The target was gas vesicle protein U from Lysinibacillus. Its binding site was a largely hydrophobic surface where a helix lay beside a pair of strands.

Target sequence: MIENDVILESVISTIDKVDAFTMEITLNVKGIVITGALISRSTYLKGVASDFEGNGEIGNVFSDMFTKLIELKKEHTENADDKDKTVYGVHLKNAQIFDGESVHELGYWRGKLSSVDGFSFGKMEPR

Starting minibinder, 85 residues: GIYILELNGVEFKVDVDEIKEDDSLTFNTIIEFDNYELRLRITVDEYSKFSEEKIFYNFLEFLKDVLKYFLDIDDDSDFKIIKAN

Co-folded model of the target and the binder:
């Protein structure tokens, strides 16, 4: 049985209640350091959808798909009671991966909460 | 402003510096407990869409979640704020 970090889960749950809130955070995911601004799932999907809108007809199809996913999740969340609201994902914007001496810009990033081995508050700065 | 926050009888000194730039409100927050210092940067984009009371309430909820981390607890707790500013 894999246990999620309950404090990180609680922070993510709180951020999902207020889409506009972000918080700088650094994660250790299977030995990889990922740093960025923690955002809600809704903010993540909107950001990804917006990125696709500028990429022609194919981009608009993907943007429409993500928009529909946002609407579907919103309806489910509004109809669920509080005990059914399970946090599964960790969503970042302005994400950076530190790979040895290299820093890789990812923009929007999503990962499994259960895959986070550790975290610290605050953004890691490249050297 | 400076605040004293109490969680389960433990007091934290919290120094909050609010920065407004365009329609973004950032809480640069320093939390002191014993000999430890934690720095948080929490940003609210498009903050004009929300009441100041709702923003501050949600900010306090974030701080409560952060303070649970310092105390290594996962239950809801008796949480109080004492404004010292």
């Amino acid at each position: 049985m894999i246990e999620n970090d309950v404090i990180l889960e609680s922070v993510i749950s709180t951020i999902d209640k207020v889409d506009a809130f972000t918080m700088e955070i650094t994660l250790n995911v299977k030995g990889i350091v990922i740093t960025g601004a923690l955002i809600s799932r809704s903010t993540y999907l909107k950001g990804v959808a917006s990125d696709f809108e500028g990429n022609g007809e194919i981009g608009n199809v993907f943007s429409d798909m993500f928009t529909k996913l946002i609407e579907l999740k919103k309806e489910h969340t509004e109809n669920a009671d509080d005990k059914d609201k399970t946090v599964y994902g960790v969503h970042l914007k302005n994400a950076q991966i530190f790979d040895g001496e290299s820093v890789h810009e990812l923009g929007y990033w999503r990962g499994k909460l259960s895959s986070v081995d550790g975290f610290s508050f605050g953004k890691m700065e490249p050297r | 402003g400076i605040y004293i926050l109490e969680l389960n009888g433990v007091e934290f000194k919290v120094d909050v510096d609010e920065i407004k730039e365009d329609d973004s409100l950032t809480f640069n927050t320093i939390i002191e407990f014993d000999n430890y210092e934690l720095r948080l940067r929490i940003t609210v984009d498009e903050y004009s869409k929300f009441s100041e009371e709702k923003i501050f309430y949600n900010f306090l909820e974030f701080l409560k979640d952060v303070l649970k981390y310092f105390l290594d607890i996962d239950d809801d707790s008796d949480f109080k704020i004492i404004k010292a500013n």

All structures and changes in binding were predicted by computation, and none was checked by measurement.

In the starting design, the binder's fourth strand paired with a target strand. Binder Arg41, Thr43 and Asp45 made backbone hydrogen bonds to target Glu24, Thr22 and Ala20, respectively, while Arg41 and Asp45 also formed salt bridges with target Glu24 and Lys93. Alongside, the binder's first helix covered the target helix and target Phe21 and Phe121. This design was the first lead.

Val66Ala brought a predicted improvement in affinity. In the binder's first helix, alanine rested against target Phe121 as valine had. Binder Tyr69 gained a hydrogen bond to the backbone of target Phe119, although binder Asn58 lost contact with target Val18. The smaller side chain may have let the helix settle closer. The edit was kept.

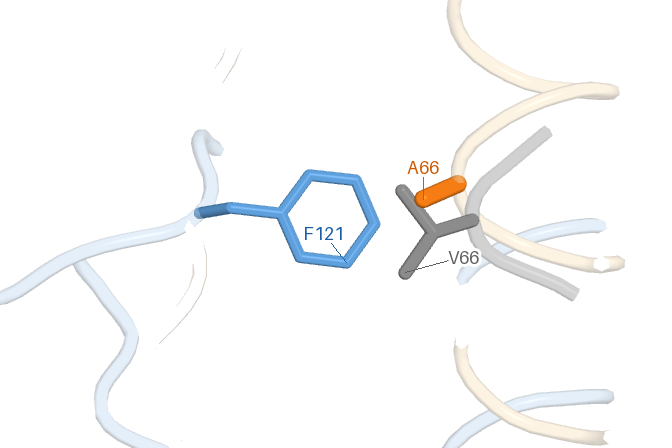
Binder Val66Ala is shown beside target Phe121, with the old side chain gray, the new one orange and the target residue blue. In every panel, a dashed line is a polar contact in that particular model; the text counts only contacts that most of the models share.

Phe50Tyr and Ile55Asn modified the binder together, and its predicted affinity fell sharply. Binder Phe50, in a loop, had lain against target Val18 and Ala20, while helical Ile55 had grazed target Phe21. The mutant could not be placed reliably on the target. Both edits brought polar groups to a nonpolar patch, a plausible cost, but their effects could not be separated.

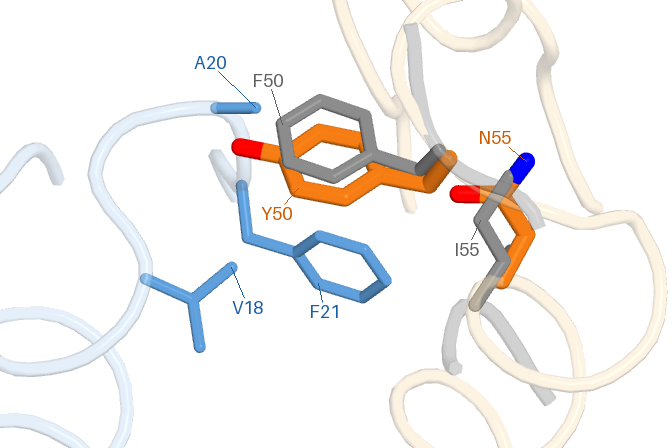
Binder Phe50Tyr and Ile55Asn are shown with target Val18, Ala20 and Phe21.

Phe50Glu with Asp65Asn was predicted to make a far looser binder than the current lead. Asp65, on the binder helix, had hydrogen-bonded to target Ser10 and touched target Val11. No dependable complex emerged, though burying a charge where Phe50 had sat was one possible penalty.

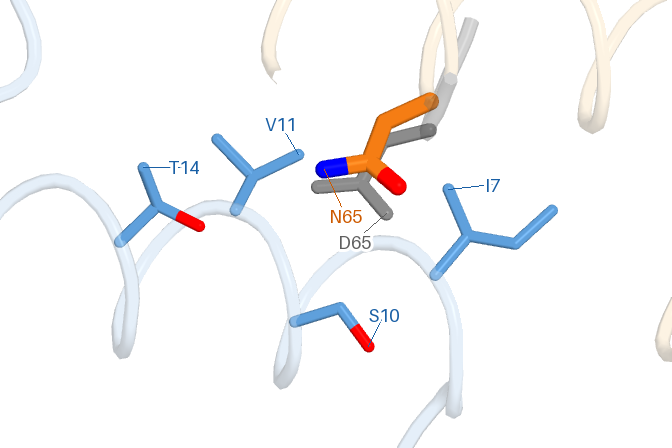
Binder Asp65Asn is shown with target Ile7, Ser10, Val11 and Thr14.

The mutant carrying Lys49Gly and Asp65Phe looked like a much worse binder in the model, and its placement was uncertain. Binder Lys49 had made no lasting target contact, but glycine may have loosened its loop. Phenylalanine also could not keep the hydrogen bond to target Ser10, so the cause remained open.

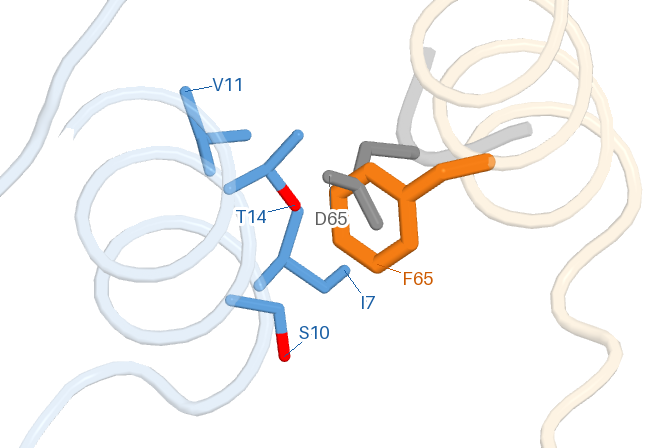
Binder Asp65Phe is shown with target Ile7, Ser10, Val11 and Thr14.

Phe33Tyr and Phe50Leu together were expected to strengthen the complex. Position 33, in the binder's third strand, had no steady target contact before or after. Leu50 only brushed target Val18, Ala20 and Phe21, while binder Asn58 regained target Val18. Unlike tyrosine or glutamate, leucine kept the loop position wholly nonpolar, which may have suited this patch. Neither edit could be credited alone, and both were carried forward.

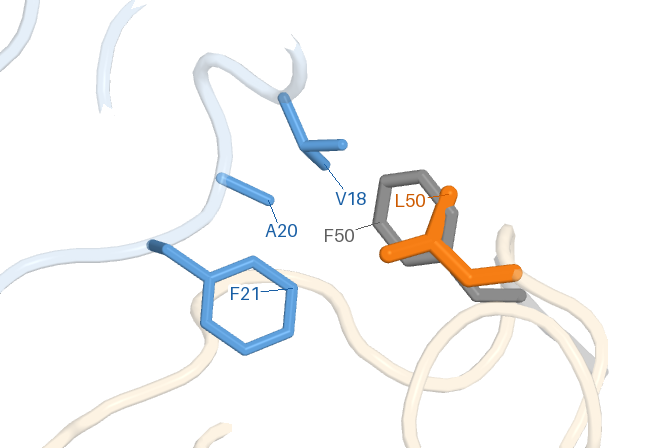
Binder Phe50Leu is shown with target Val18, Ala20 and Phe21.

For Asp45Val with Phe62Ser, the prediction was a steep decline from the current lead, with no trustworthy bound structure. Valine could not preserve the salt bridge from binder Asp45 to target Lys93. Phe62 had reached from the binder helix to target Val11, Thr14, Ile15, Phe21 and Met23, and a small, polar serine probably left that pocket unfilled. Either loss might have sufficed.

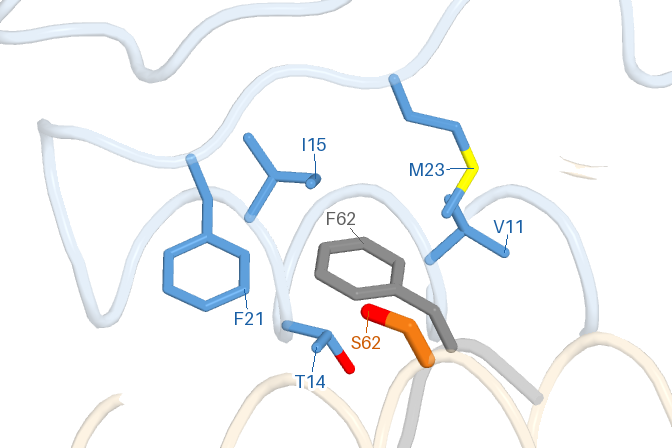
Binder Phe62Ser is shown with target Val11, Thr14, Ile15, Phe21 and Met23.

When the binder received Phe62Leu and Asp65Phe, its computed affinity rose. Leu62 held the same pocket apart from target Met23. Phe65 gave up aspartate's hydrogen bonds to target Ser10 and the backbone of target Val11, but still lay against both residues. A larger nonpolar surface may have repaid that loss. Because Asp65Phe had fared badly alongside Lys49Gly, the accompanying sequence seemed to matter. This mutant became the current lead.

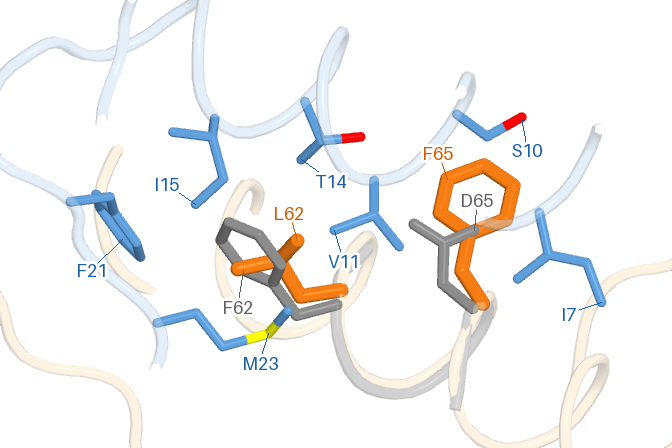
Binder Phe62Leu and Asp65Phe are shown with target Ile7, Ser10, Val11, Thr14, Ile15, Phe21 and Met23.

Ile73Thr likely made the binder looser, according to the model. Both side chains at this loop position only skimmed target Ile7, but neighboring binder Asp74 lost its contact with target Val6. The smaller, more polar threonine may have shifted the loop.

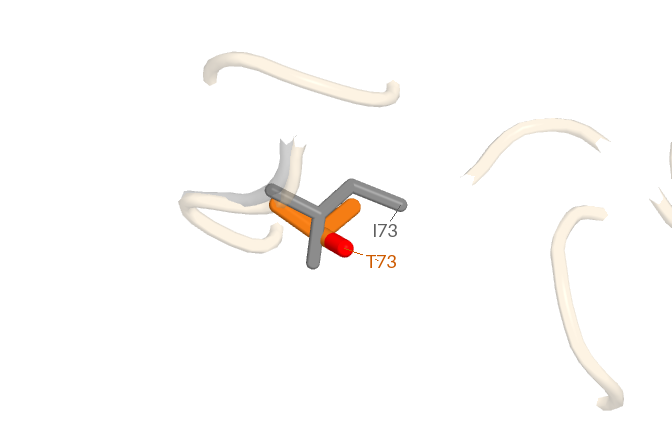
Binder Ile73Thr is shown, with no target residue near enough to draw.

The Asn58Gln mutant was modelled as a worse binder than the current lead. The longer amide still met target Val18 and Phe21 and added a hydrogen bond to the backbone of target Thr14. One helical turn away, however, binder Leu62 lost target Val11. The new bond apparently did not make up for disturbed packing.

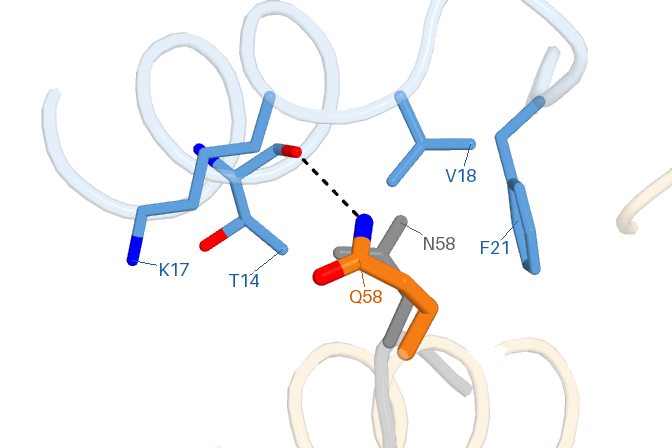
Binder Asn58Gln is shown with target Thr14, Lys17, Val18 and Phe21.

Asn28Asp was expected to leave the strength of the complex about the same. Neither residue, in the binder's third strand, engaged the target steadily. Binder Leu40 picked up a contact with target Met23 without evident benefit, and the edit was not kept.

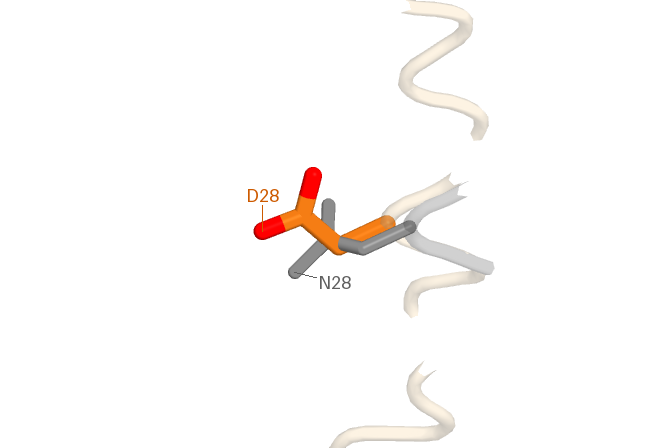
Binder Asn28Asp is shown, with no target residue close enough to include.

Ser24Asn likewise gave no real departure from the current lead in predicted affinity. This third-strand position lacked a lasting target contact with either small polar side chain, and the lead was unchanged.

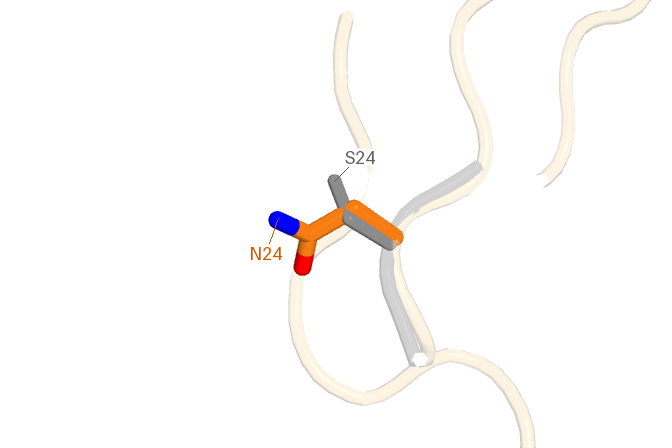
Binder Ser24Asn is shown, with no target residue within drawing range.

With Tyr69Glu, the binder's predicted affinity fell. Glutamate still reached from the helix to target Ile7, Phe119 and Phe121, but the hydrogen bond to the backbone of target Phe119 disappeared. A carboxylate probably also suited these hydrophobic neighbors less well than an aromatic ring.

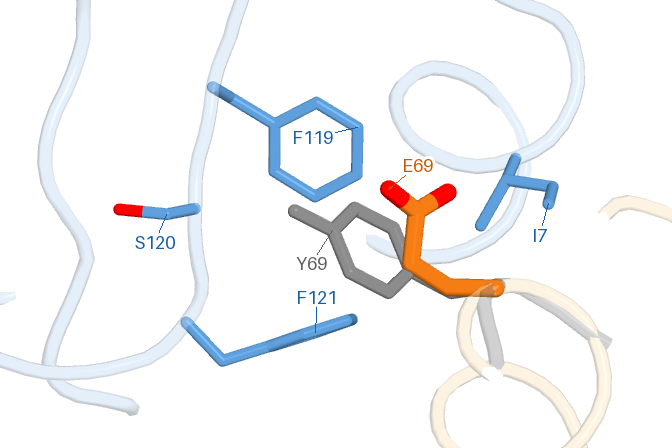
Binder Tyr69Glu is shown with target Ile7, Phe119, Ser120 and Phe121.

Ser48Tyr with Lys68Met made for a looser binder in the calculation. Met68, on the binder helix, pressed against target Ile7, which lysine had only grazed, while loop position 48 formed no steady contact in either form. Elsewhere, binder Leu62 lost target Ile15 and binder Asp74 lost target Val6. Those losses may have outweighed the local gain.

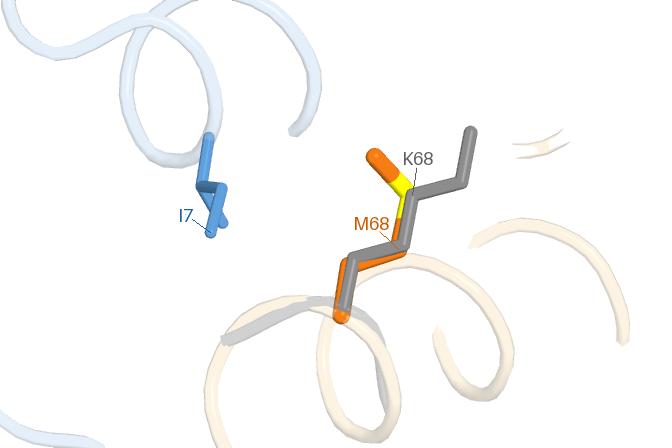
Binder Lys68Met is shown with target Ile7.

The mutant combining Ser24Asn and Ser48Tyr looked far worse than the current lead in predicted binding and had no well-defined position on the target. Neither serine had held a target residue, so the contacts offered no explanation. Since Ser24Asn alone had been neutral, suspicion fell on Ser48Tyr or the combination.

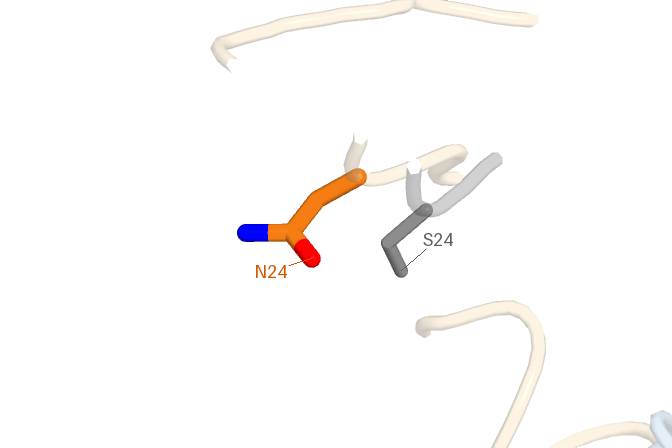
Binder Ser24Asn is shown with the mutant laid onto the earlier design's pose and no target residue near enough to draw.

Lys13Thr with Ser48Tyr was expected to weaken the complex greatly, and again no reliable arrangement emerged. Lys13, in the binder's second strand, had also lacked a steady target contact. Every mutant containing Ser48Tyr had declined, suggesting that a bulky ring disturbed that loop, although the edit was never tested alone.

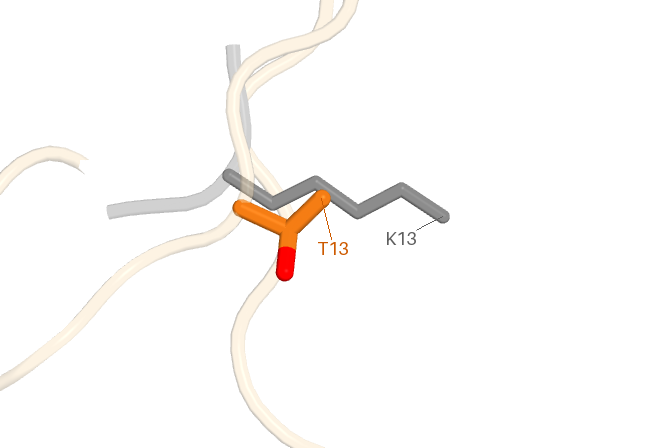
Binder Lys13Thr is shown with the mutant superimposed on the earlier design's pose and no target residue within drawing range.

Val44Lys with Asn58Leu produced a large predicted decline from the current lead. Lys44, on the binder's fourth strand, still touched target Phe21, and Leu58 retained target Val18 and Phe21. However, binder Lys54 lost target Val18, and binder Tyr69 lost target Ile7. A charge beside the aromatic ring of target Phe21 may have been costly to bury, but Asn58Leu could also have contributed.

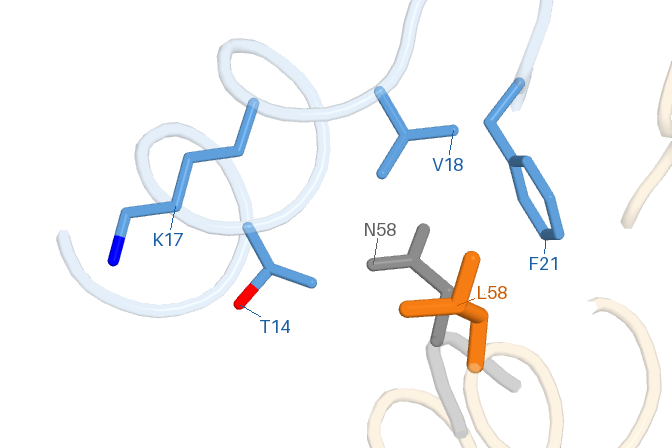
Binder Asn58Leu is shown with target Thr14, Lys17, Val18 and Phe21.

Leu40Met and Val44Ile modified the binder's fourth strand, and its computed affinity held roughly steady. Met40 kept target Phe121 and added target Met23, while Ile44 kept target Phe21 and added target Ala20. Further contacts appeared nearby, including a hydrogen bond from binder Asn58 to the backbone of target Thr14. The original side chains may already have covered this surface adequately, and neither edit was kept.

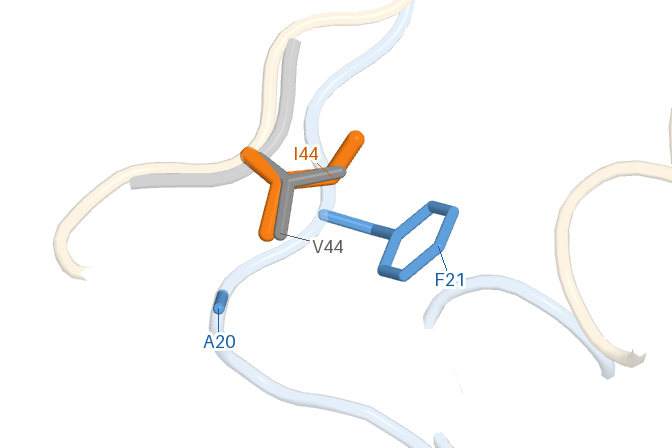
Binder Val44Ile is shown with target Ala20 and Phe21.

The best design overall therefore carried Phe33Tyr, Phe50Leu, Phe62Leu, Asp65Phe and Val66Ala, and it was predicted to bind far better than the starting design.

Final sequence: GIYILELNGVEFKVDVDEIKEDDSLTFNTIIEYDNYELRLRITVDEYSKLSEEKIFYNFLELLKFALKYFLDIDDDSDFKIIKAN

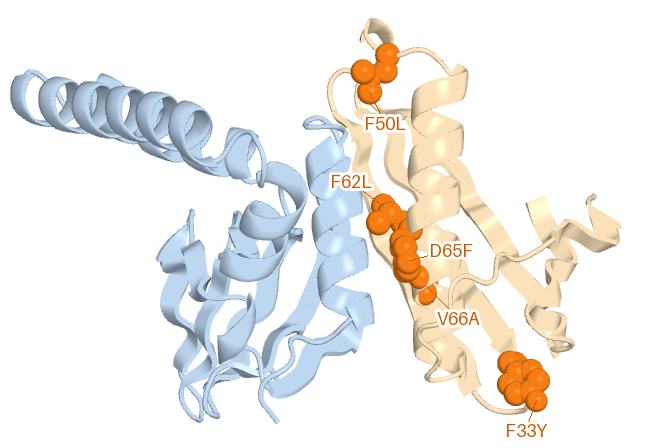
The final complex is shown with the target pale blue, the binder pale orange and the side chains that differ from the start as orange spheres.

Against this target, the predictions favored a paired strand beside a largely hydrophobic helix face. On the strand, binder Arg41, Thr43 and Asp45 supplied backbone hydrogen bonds, flanked by salt bridges to target Glu24 and Lys93. Nonpolar side chains at binder positions 40, 42 and 44 covered target Phe21, Met23 and Phe121. On the binder helix, the preferred arrangement had asparagine at 58, leucine at 62 together with phenylalanine at 65, a small alanine at 66, and a tyrosine at 69 that could both pack and hydrogen-bond to target Phe119. In the binder loops, it had nonpolar residues at 50 and 73.

The predictions disfavored glutamine at binder position 58, glutamate at 69 and threonine at 73. Less certainly, because the edits came in pairs, they argued against polar or charged groups at 44, 50 and 62, valine at 45, tyrosine at 48 and glycine at 49. An added contact was not enough to improve predicted binding, particularly when existing packing against the target helix was lost.